# Designing a nanobody against cold shock protein ScoF

The target is the bacterial cold shock protein ScoF.

Target sequence: MAEGRIKKLTDKGFGFIDTGRGADMFFHMSNLEGVRFDDLREGQQVSYNPGRGPKGERAENVRPI

Starting nanobody, numbered sequentially along the chain: EVQLQASGGGLVQPGGSLRLSCAASGITSSIAVVSWYRQAPGKQREVVATILTDGITDYQDSVEGRFTISRDMAKNTVYLQMNSLKPEDTAVYFCNADRVYGGYREYWGQGTQVTVSS

Modelled complex:
């Protein structure tokens, strides 16, 4: 379980988490828990699990904290 | 560089169907999200449907159940099957692709006109 802060949100239901490690972590709203995507804000602190997708890592179990 | 070519628009009666195609060329291996947008005259451009590389899809509420986004991996082409078309679906439709690895970048295709009219 890692923590980060939402850096960017798009109108297409995906965004990026600032992991504090230089590389941003892609997430899609299908992996969002406990909140609607439309209610997220840039700067929101989140917990997540780093996952593996077919084209690269994507965050899983993304939750506001 | 990625280039997107949208096609398949036209004039159709209410209740009719069209299939839009978005063919991608260039370095497409880092594209993670492909979307269709539409823009009606005097309106803001809005996202209609998205598809991720693993097949997850999402739709605007007004088109869910009528439109289906899909892809053909062999042809590097994403489709939008539009059924039960209504006059309010009249718009220029654009395809859009997002590279999310190795730096975020967005690519746009040319628009294709869809007109639904009696």
């Amino acid at each position: 379980m890692a923590e980060g802060r939402i850096k960017k949100l798009t109108d297409k239901g995906f965004g990026f988490i600032d992991t504090g490690r230089g590389a941003d972590m892609f997430f899609h709203m299908s992996n969002l828990e406990g909140v609607r995507f439309d209610d997220l804000r840039e700067g929101q602190q989140v917990s997540y699990n780093p996952g593996r997708g077919p084209k690269g890592e994507r965050a899983e179990n993304v939750r506001p904290i | 560089e990625v280039q997107l070519q949208a096609s398949g628009g036209g004039l159709v009666q209410p209740g009719g169907s069209l299939r839009l195609s978005c063919a991608a060329s260039g370095i497409t291996s880092s594209i993670a999200v492909v979307s269709w947008y539409r823009q009606a005259p005097g309106k803001q451009r809005e996202v209609v449907a998205t598809i991720l590389t693993d097949g997850i899809t999402d739709y605007q509420d007004s088109v869910e159940g009528r439109f289906t986004i899909s892809r053909d991996m062999a042809k590097n082409t994403v489709y939008l099957q539009m059924n039960s078309l209504k006059p309010e679906d009249t718009a220029v439709y654009f395809c859009n692709a997002d590279r999310v690895y190795g730096g975020y970048r967005e690519y746009w295709g040319q628009g294709t006109q869809v007109t639904v009219s009696s």

All structures and effects on binding described here are computed predictions, not measurements.

## The CDR3 loop

Trial 1. What does p.Tyr101Arg do in the binder's CDR3?

Result: The edit is expected to hurt, so the starting sequence remains the working design. Tyr101 lies against target Lys55 and Gly56 and hydrogen-bonds to the backbone of target Glu57. The arginine variant cannot be placed reliably, but losing the ring and bringing positive charge near a lysine may both be costly.

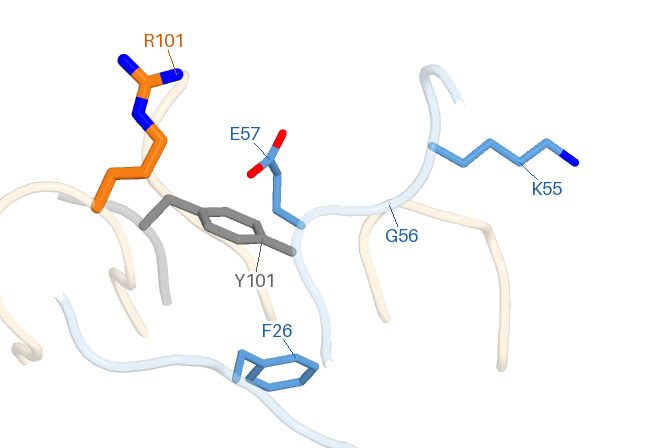
Binder edit p.Tyr101Arg, with the old side chain in gray, the new one in orange, and target Phe26, Lys55, Gly56 and Glu57 in blue. Dashes in these pictures mark polar contacts in a single prediction; a bond that most other predictions lack is treated as absent in the text.

Trial 2. How does a longer acid, p.Asp98Glu, fare in the same loop?

Result: It is expected to hurt badly and is dropped. Binder Asp98 forms a salt bridge with target Lys12 and rests on target Phe14. The variant's binding geometry is uncertain, but since glutamate keeps the charge, its extra length is the likely problem.

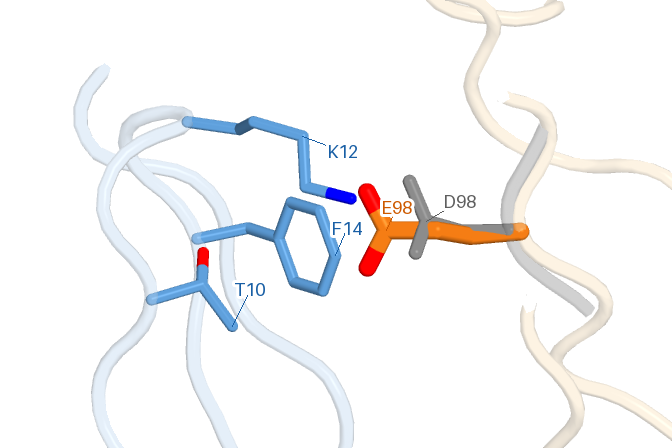
Edit p.Asp98Glu, overlaid on the working design's pose, with target Thr10, Lys12 and Phe14.

Trial 3. What about the neutral amide, p.Asp98Asn?

Result: This too is expected to hurt, though less severely, and Asp98 stays. No dependable structure emerges. Asparagine is close to aspartate in size but cannot form the salt bridge to target Lys12, suggesting that charge matters as well as length.

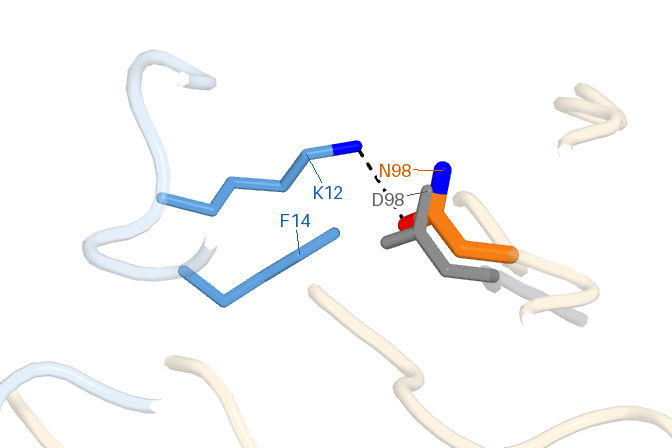
Edit p.Asp98Asn beside target Lys12 and Phe14.

## CDR2 and the base of CDR3

Trial 4. What is the effect of p.Asp58Thr in CDR2?

Result: Threonine is expected to help, and it enters the working design. Asp58 sat against target Met29, whereas Thr58 only grazes target His28. These contacts do not clearly explain the gain, though removing a charge from beside a nonpolar side chain may contribute.

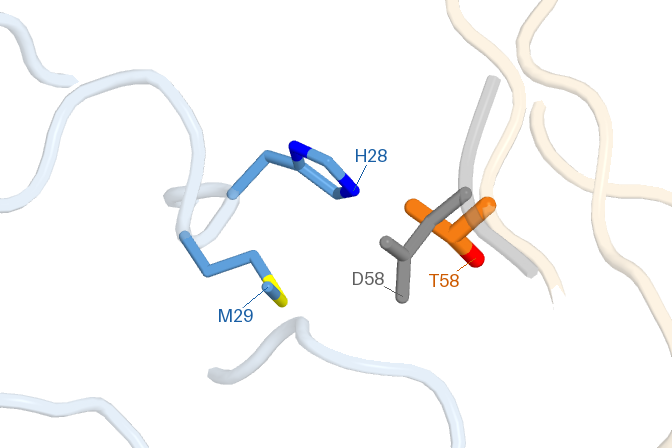
Edit p.Asp58Thr with target His28 and Met29.

Trial 5. What follows from shortening a CDR3 acid with p.Glu106Asp?

Result: The shorter side chain is expected to hurt, so Glu106 is kept. Glutamate makes a salt bridge with target Lys12, which aspartate scarcely reaches. Binder Tyr101 also loses a contact with target Phe26. This position seems to need glutamate's reach, whereas position 98 prefers the shorter acid.

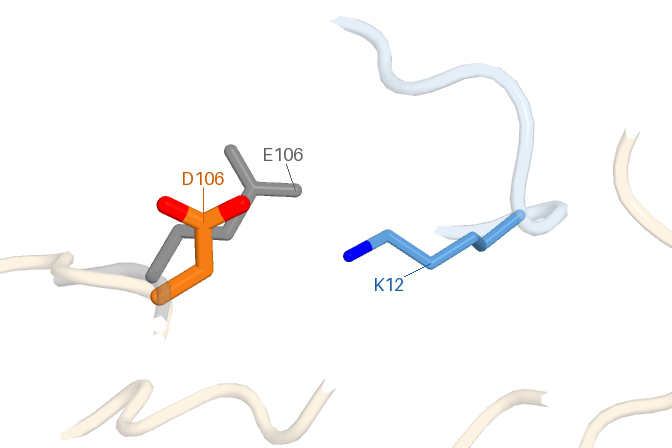
Edit p.Glu106Asp near target Lys12.

Trial 6. How does CDR2 respond to p.Asp54Thr?

Result: The edit is expected to hurt and is set aside. Asp54 touches target Pro54 and pairs with the positive charge of target Arg58. Threonine retains only the proline contact, so it apparently gives up the salt bridge without offering anything in return.

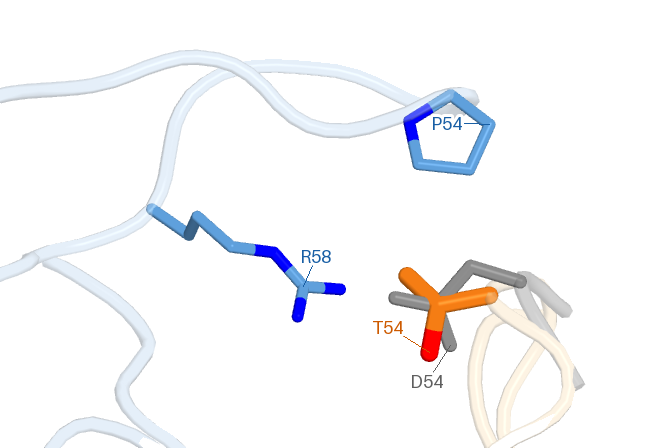
Edit p.Asp54Thr with target Pro54 and Arg58.

Trial 7. What does swapping isomers in CDR2, p.Leu52Ile, do?

Result: The swap is expected to hurt, and Leu52 remains. Both side chains lean on target His28, so the local contacts offer little explanation. Elsewhere, binder Ser35 loses touch with target Lys12, perhaps because branching nearer the backbone shifts the fit.

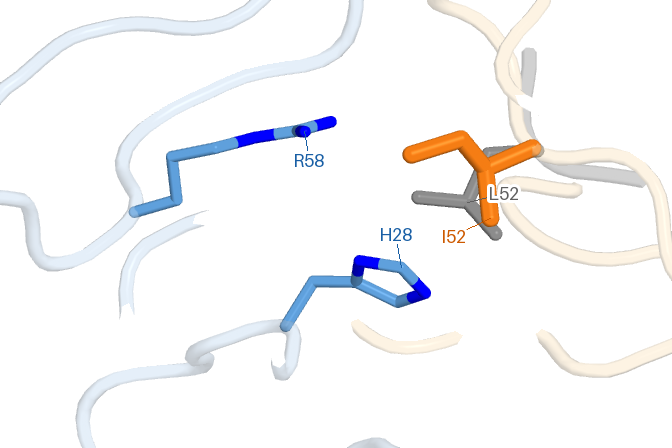
Edit p.Leu52Ile with target His28 and Arg58.

## The target's aromatic face and its borders

Trial 8. How does p.Ser29Leu fare in CDR1?

Result: Leucine is expected to hurt greatly and is not carried forward. Ser29 makes a backbone hydrogen bond with target Lys55, while the variant has no trustworthy placement. A backbone contact does not readily explain such a loss, although a bulky nonpolar side chain could disturb the loop.

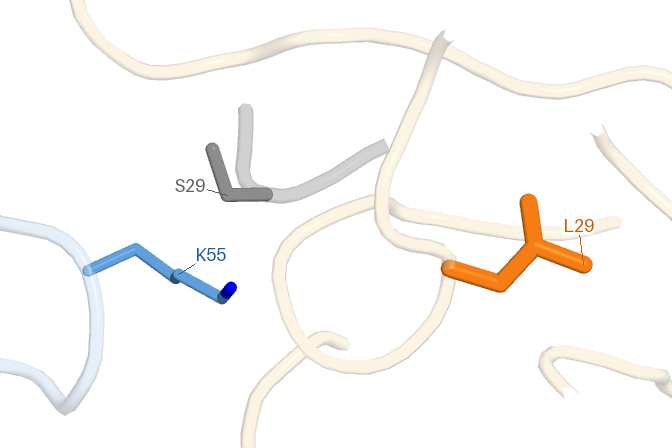
Edit p.Ser29Leu, superimposed on the working design's pose, with target Lys55.

Trial 9. What happens when p.Ile56Gly removes a CDR2 side chain?

Result: The removal is expected to hurt severely, so Ile56 stays. Isoleucine only brushes target His28, Ser30 and Arg58, and the glycine complex cannot be modelled with confidence. Such light contacts hardly account for the effect; glycine's flexibility may loosen CDR2.

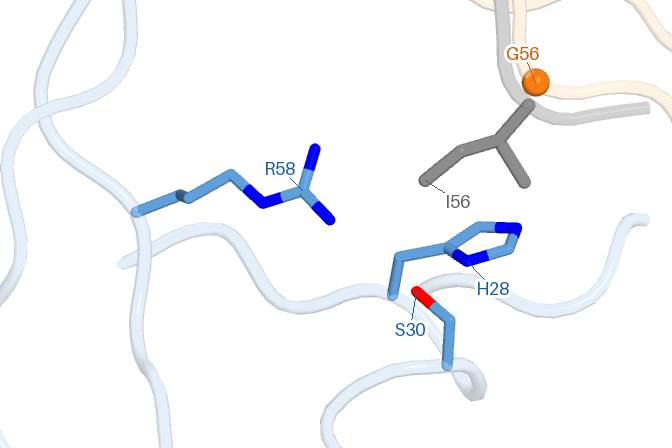
Edit p.Ile56Gly with target His28, Ser30 and Arg58.

Trial 10. What does glycine do at the end of CDR1, in p.Ser35Gly?

Result: It is expected to hurt, leaving the working design unchanged. Ser35 sits against target Lys12, but Gly35 makes no lasting contact with the target. Even this small side chain appears useful for enclosing the lysine.

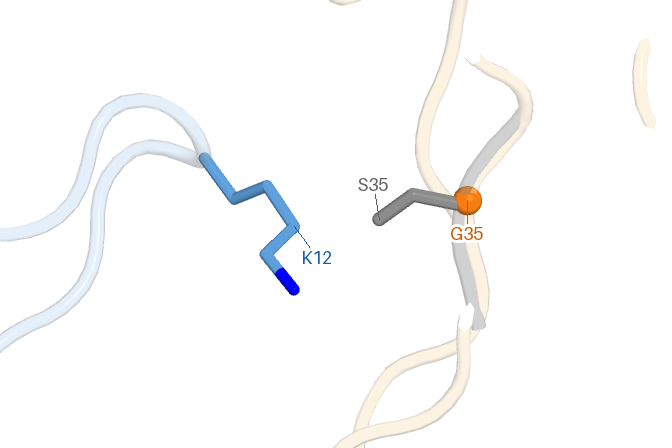
Edit p.Ser35Gly beside target Lys12.

Trial 11. What comes of adding an acid to CDR3 with p.Val100Asp?

Result: This edit is expected to hurt a great deal and is discarded. Val100 nestles against target Phe14, Phe16 and Phe26. Where aspartate would sit is unclear, but burying a charge among these rings would probably strip away its water without supplying a polar partner.

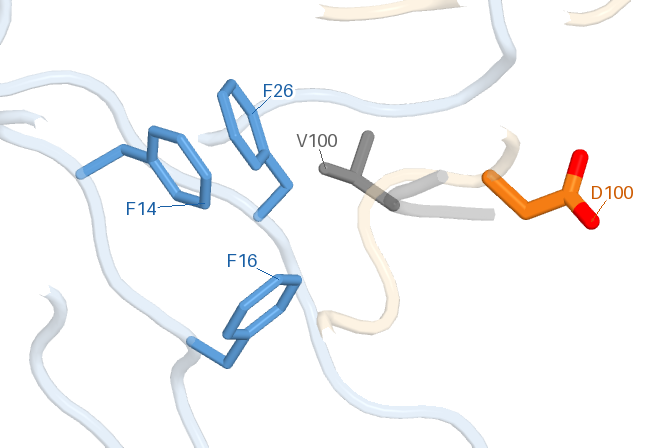
Edit p.Val100Asp with target Phe14, Phe16 and Phe26.

Trial 12. How does p.Asn96Trp fare at the start of CDR3?

Result: Tryptophan is expected to hurt sharply, so Asn96 is retained. The asparagine hydrogen-bonds to target Lys12. The variant yields no reliable arrangement, but its large ring would plausibly remove that bond and crowd the lysine's other partners.

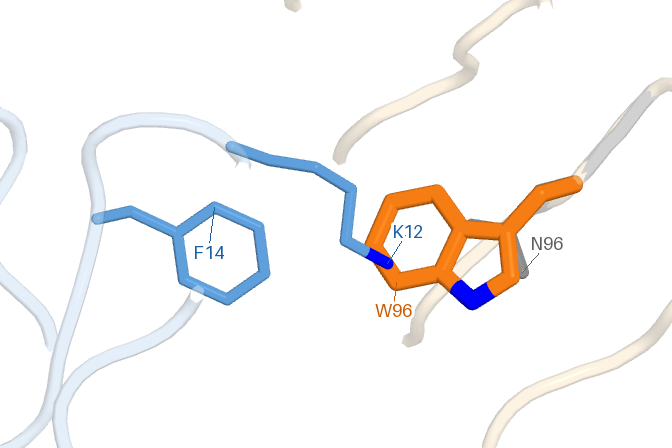
Edit p.Asn96Trp, overlaid on the working design's pose, with target Lys12 and Phe14.

## The target loop at Pro54 and Lys55

Trial 13. What is the effect of an acid in CDR1, p.Ala32Asp?

Result: It is expected to help, and Asp32 joins Thr58 in the working design. Alanine had no consistent target contact, whereas aspartate forms a salt bridge with target Lys55. Meanwhile, binder Thr53 loses its contact with that lysine, and binder Tyr101 loses packing against target Phe26 and a hydrogen bond to the backbone of target Gly56. The new charge pair seems to outweigh these losses.

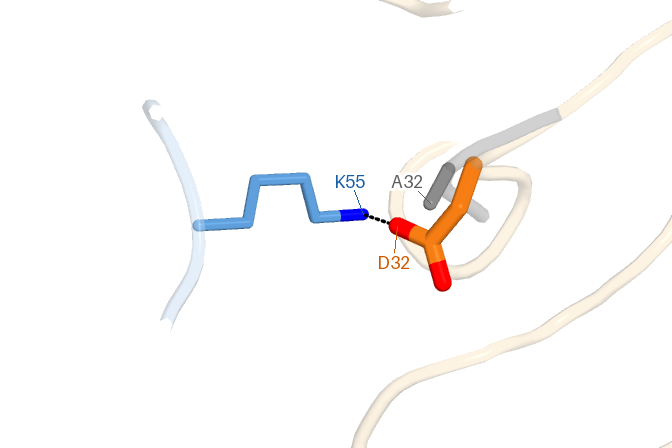
Edit p.Ala32Asp beside target Lys55.

Trial 14. What does a large aromatic side chain, p.Asp54Trp, do in CDR2?

Result: The edit is expected to help and becomes part of the working design. Trp54 keeps aspartate's contact with target Pro54 and extends across target Phe26 and Lys55. The salt bridge to target Arg58 disappears, as does binder Ser29's backbone hydrogen bond with target Lys55. Unlike threonine, tryptophan probably covers enough surface to repay the lost salt bridge.

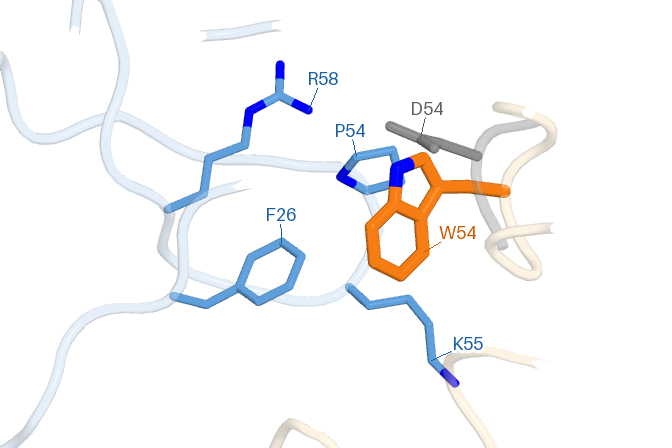
Edit p.Asp54Trp with target Phe26, Pro54, Lys55 and Arg58.

## CDR3 against the target's strands

Trial 15. How does an aromatic ring fare in CDR3, with p.Asp98Phe?

Result: It is expected to hurt heavily, and Asp98 remains. Phenylalanine contacts target Thr10, Phe14 and Phe16 but gives up aspartate's salt bridge to target Lys12. Binder Asn96 loses its hydrogen bond to that lysine, and binder Tyr101 and Tyr104 lose packing against target Glu57 and Phe14, respectively. New hydrogen bonds, from binder Tyr37 to target Lys12 and binder Tyr104 to target Asp24, apparently cannot compensate. Every replacement tried here points to a need for a short acid.

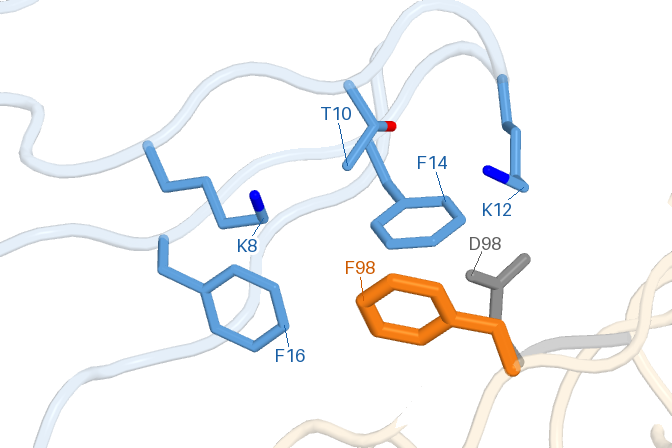
Edit p.Asp98Phe with target Lys8, Thr10, Lys12, Phe14 and Phe16.

Trial 16. What does p.Tyr101Glu do near target Lys55?

Result: Glutamate is expected to hurt badly, so Tyr101 is kept. Glu101 still touches target Lys55 and Gly56, but no longer rests on target Glu57, and its hydrogen bond moves from that residue's backbone to Gly56's. Binder Trp54 shifts from target Lys55 to Arg58, binder Asp98 loses packing against target Lys12, and binder Ser29 regains its backbone bond with target Lys55. Since neither charge is favored at position 101, tyrosine's broad, neutral ring is probably what suits it.

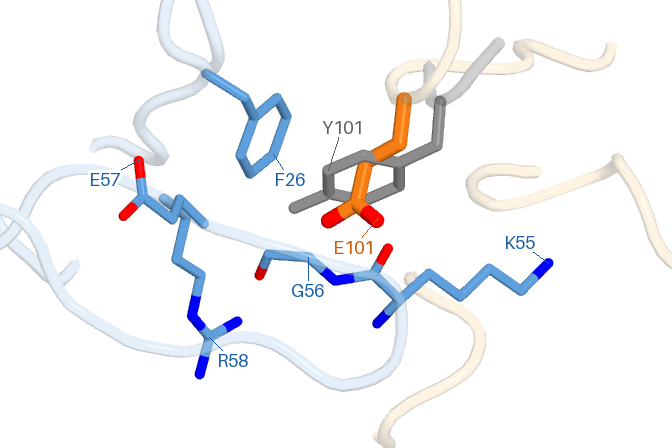
Edit p.Tyr101Glu with target Phe26, Lys55, Gly56, Glu57 and Arg58.

## The whole interface

The best design overall combines p.Ala32Asp, p.Asp54Trp and p.Asp58Thr. Together they are expected to help greatly relative to the start, and the interface is predicted with confidence.

Final sequence: EVQLQASGGGLVQPGGSLRLSCAASGITSSIDVVSWYRQAPGKQREVVATILTWGITTYQDSVEGRFTISRDMAKNTVYLQMNSLKPEDTAVYFCNADRVYGGYREYWGQGTQVTVSS

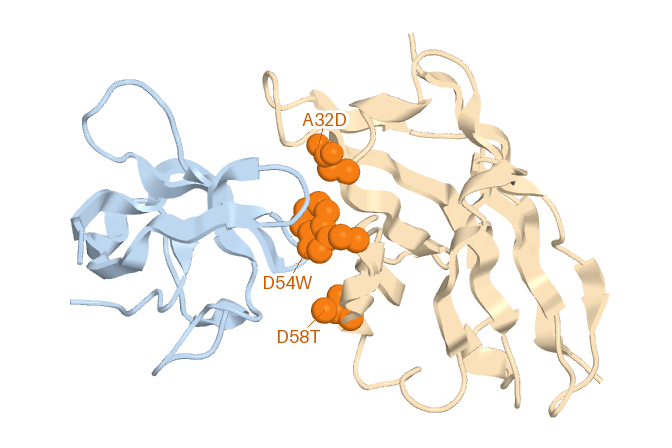
The final complex, with the target in pale blue, the binder in pale orange and the side chains that differ from the start as orange spheres.

The predictions favor a closely fitted polar site around target Lys12: a short acid at binder position 98, a longer acid at 106, and the compact Asn96 and Ser35. Beside them, binder Tyr37 hydrogen-bonds to target Asp11, though it was never varied.

Over target Phe14, Phe16 and Phe26, they favor nonpolar or aromatic cover, supplied by binder Val100, Trp54 and the untested Tyr104. Around target Lys55, they favor an acid at binder position 32 and aromatic rings at 54 and 101. Elsewhere in the binder, threonine is preferred to aspartate at 58, and Ser29, Leu52 and Ile56 are best retained.

The binder changes they disfavor are an acid at 100, either charge at 101, added bulk at 29 or 96, glycine at 35 or 56, threonine at 54, and any tested departure from the acids that pair with target Lys12.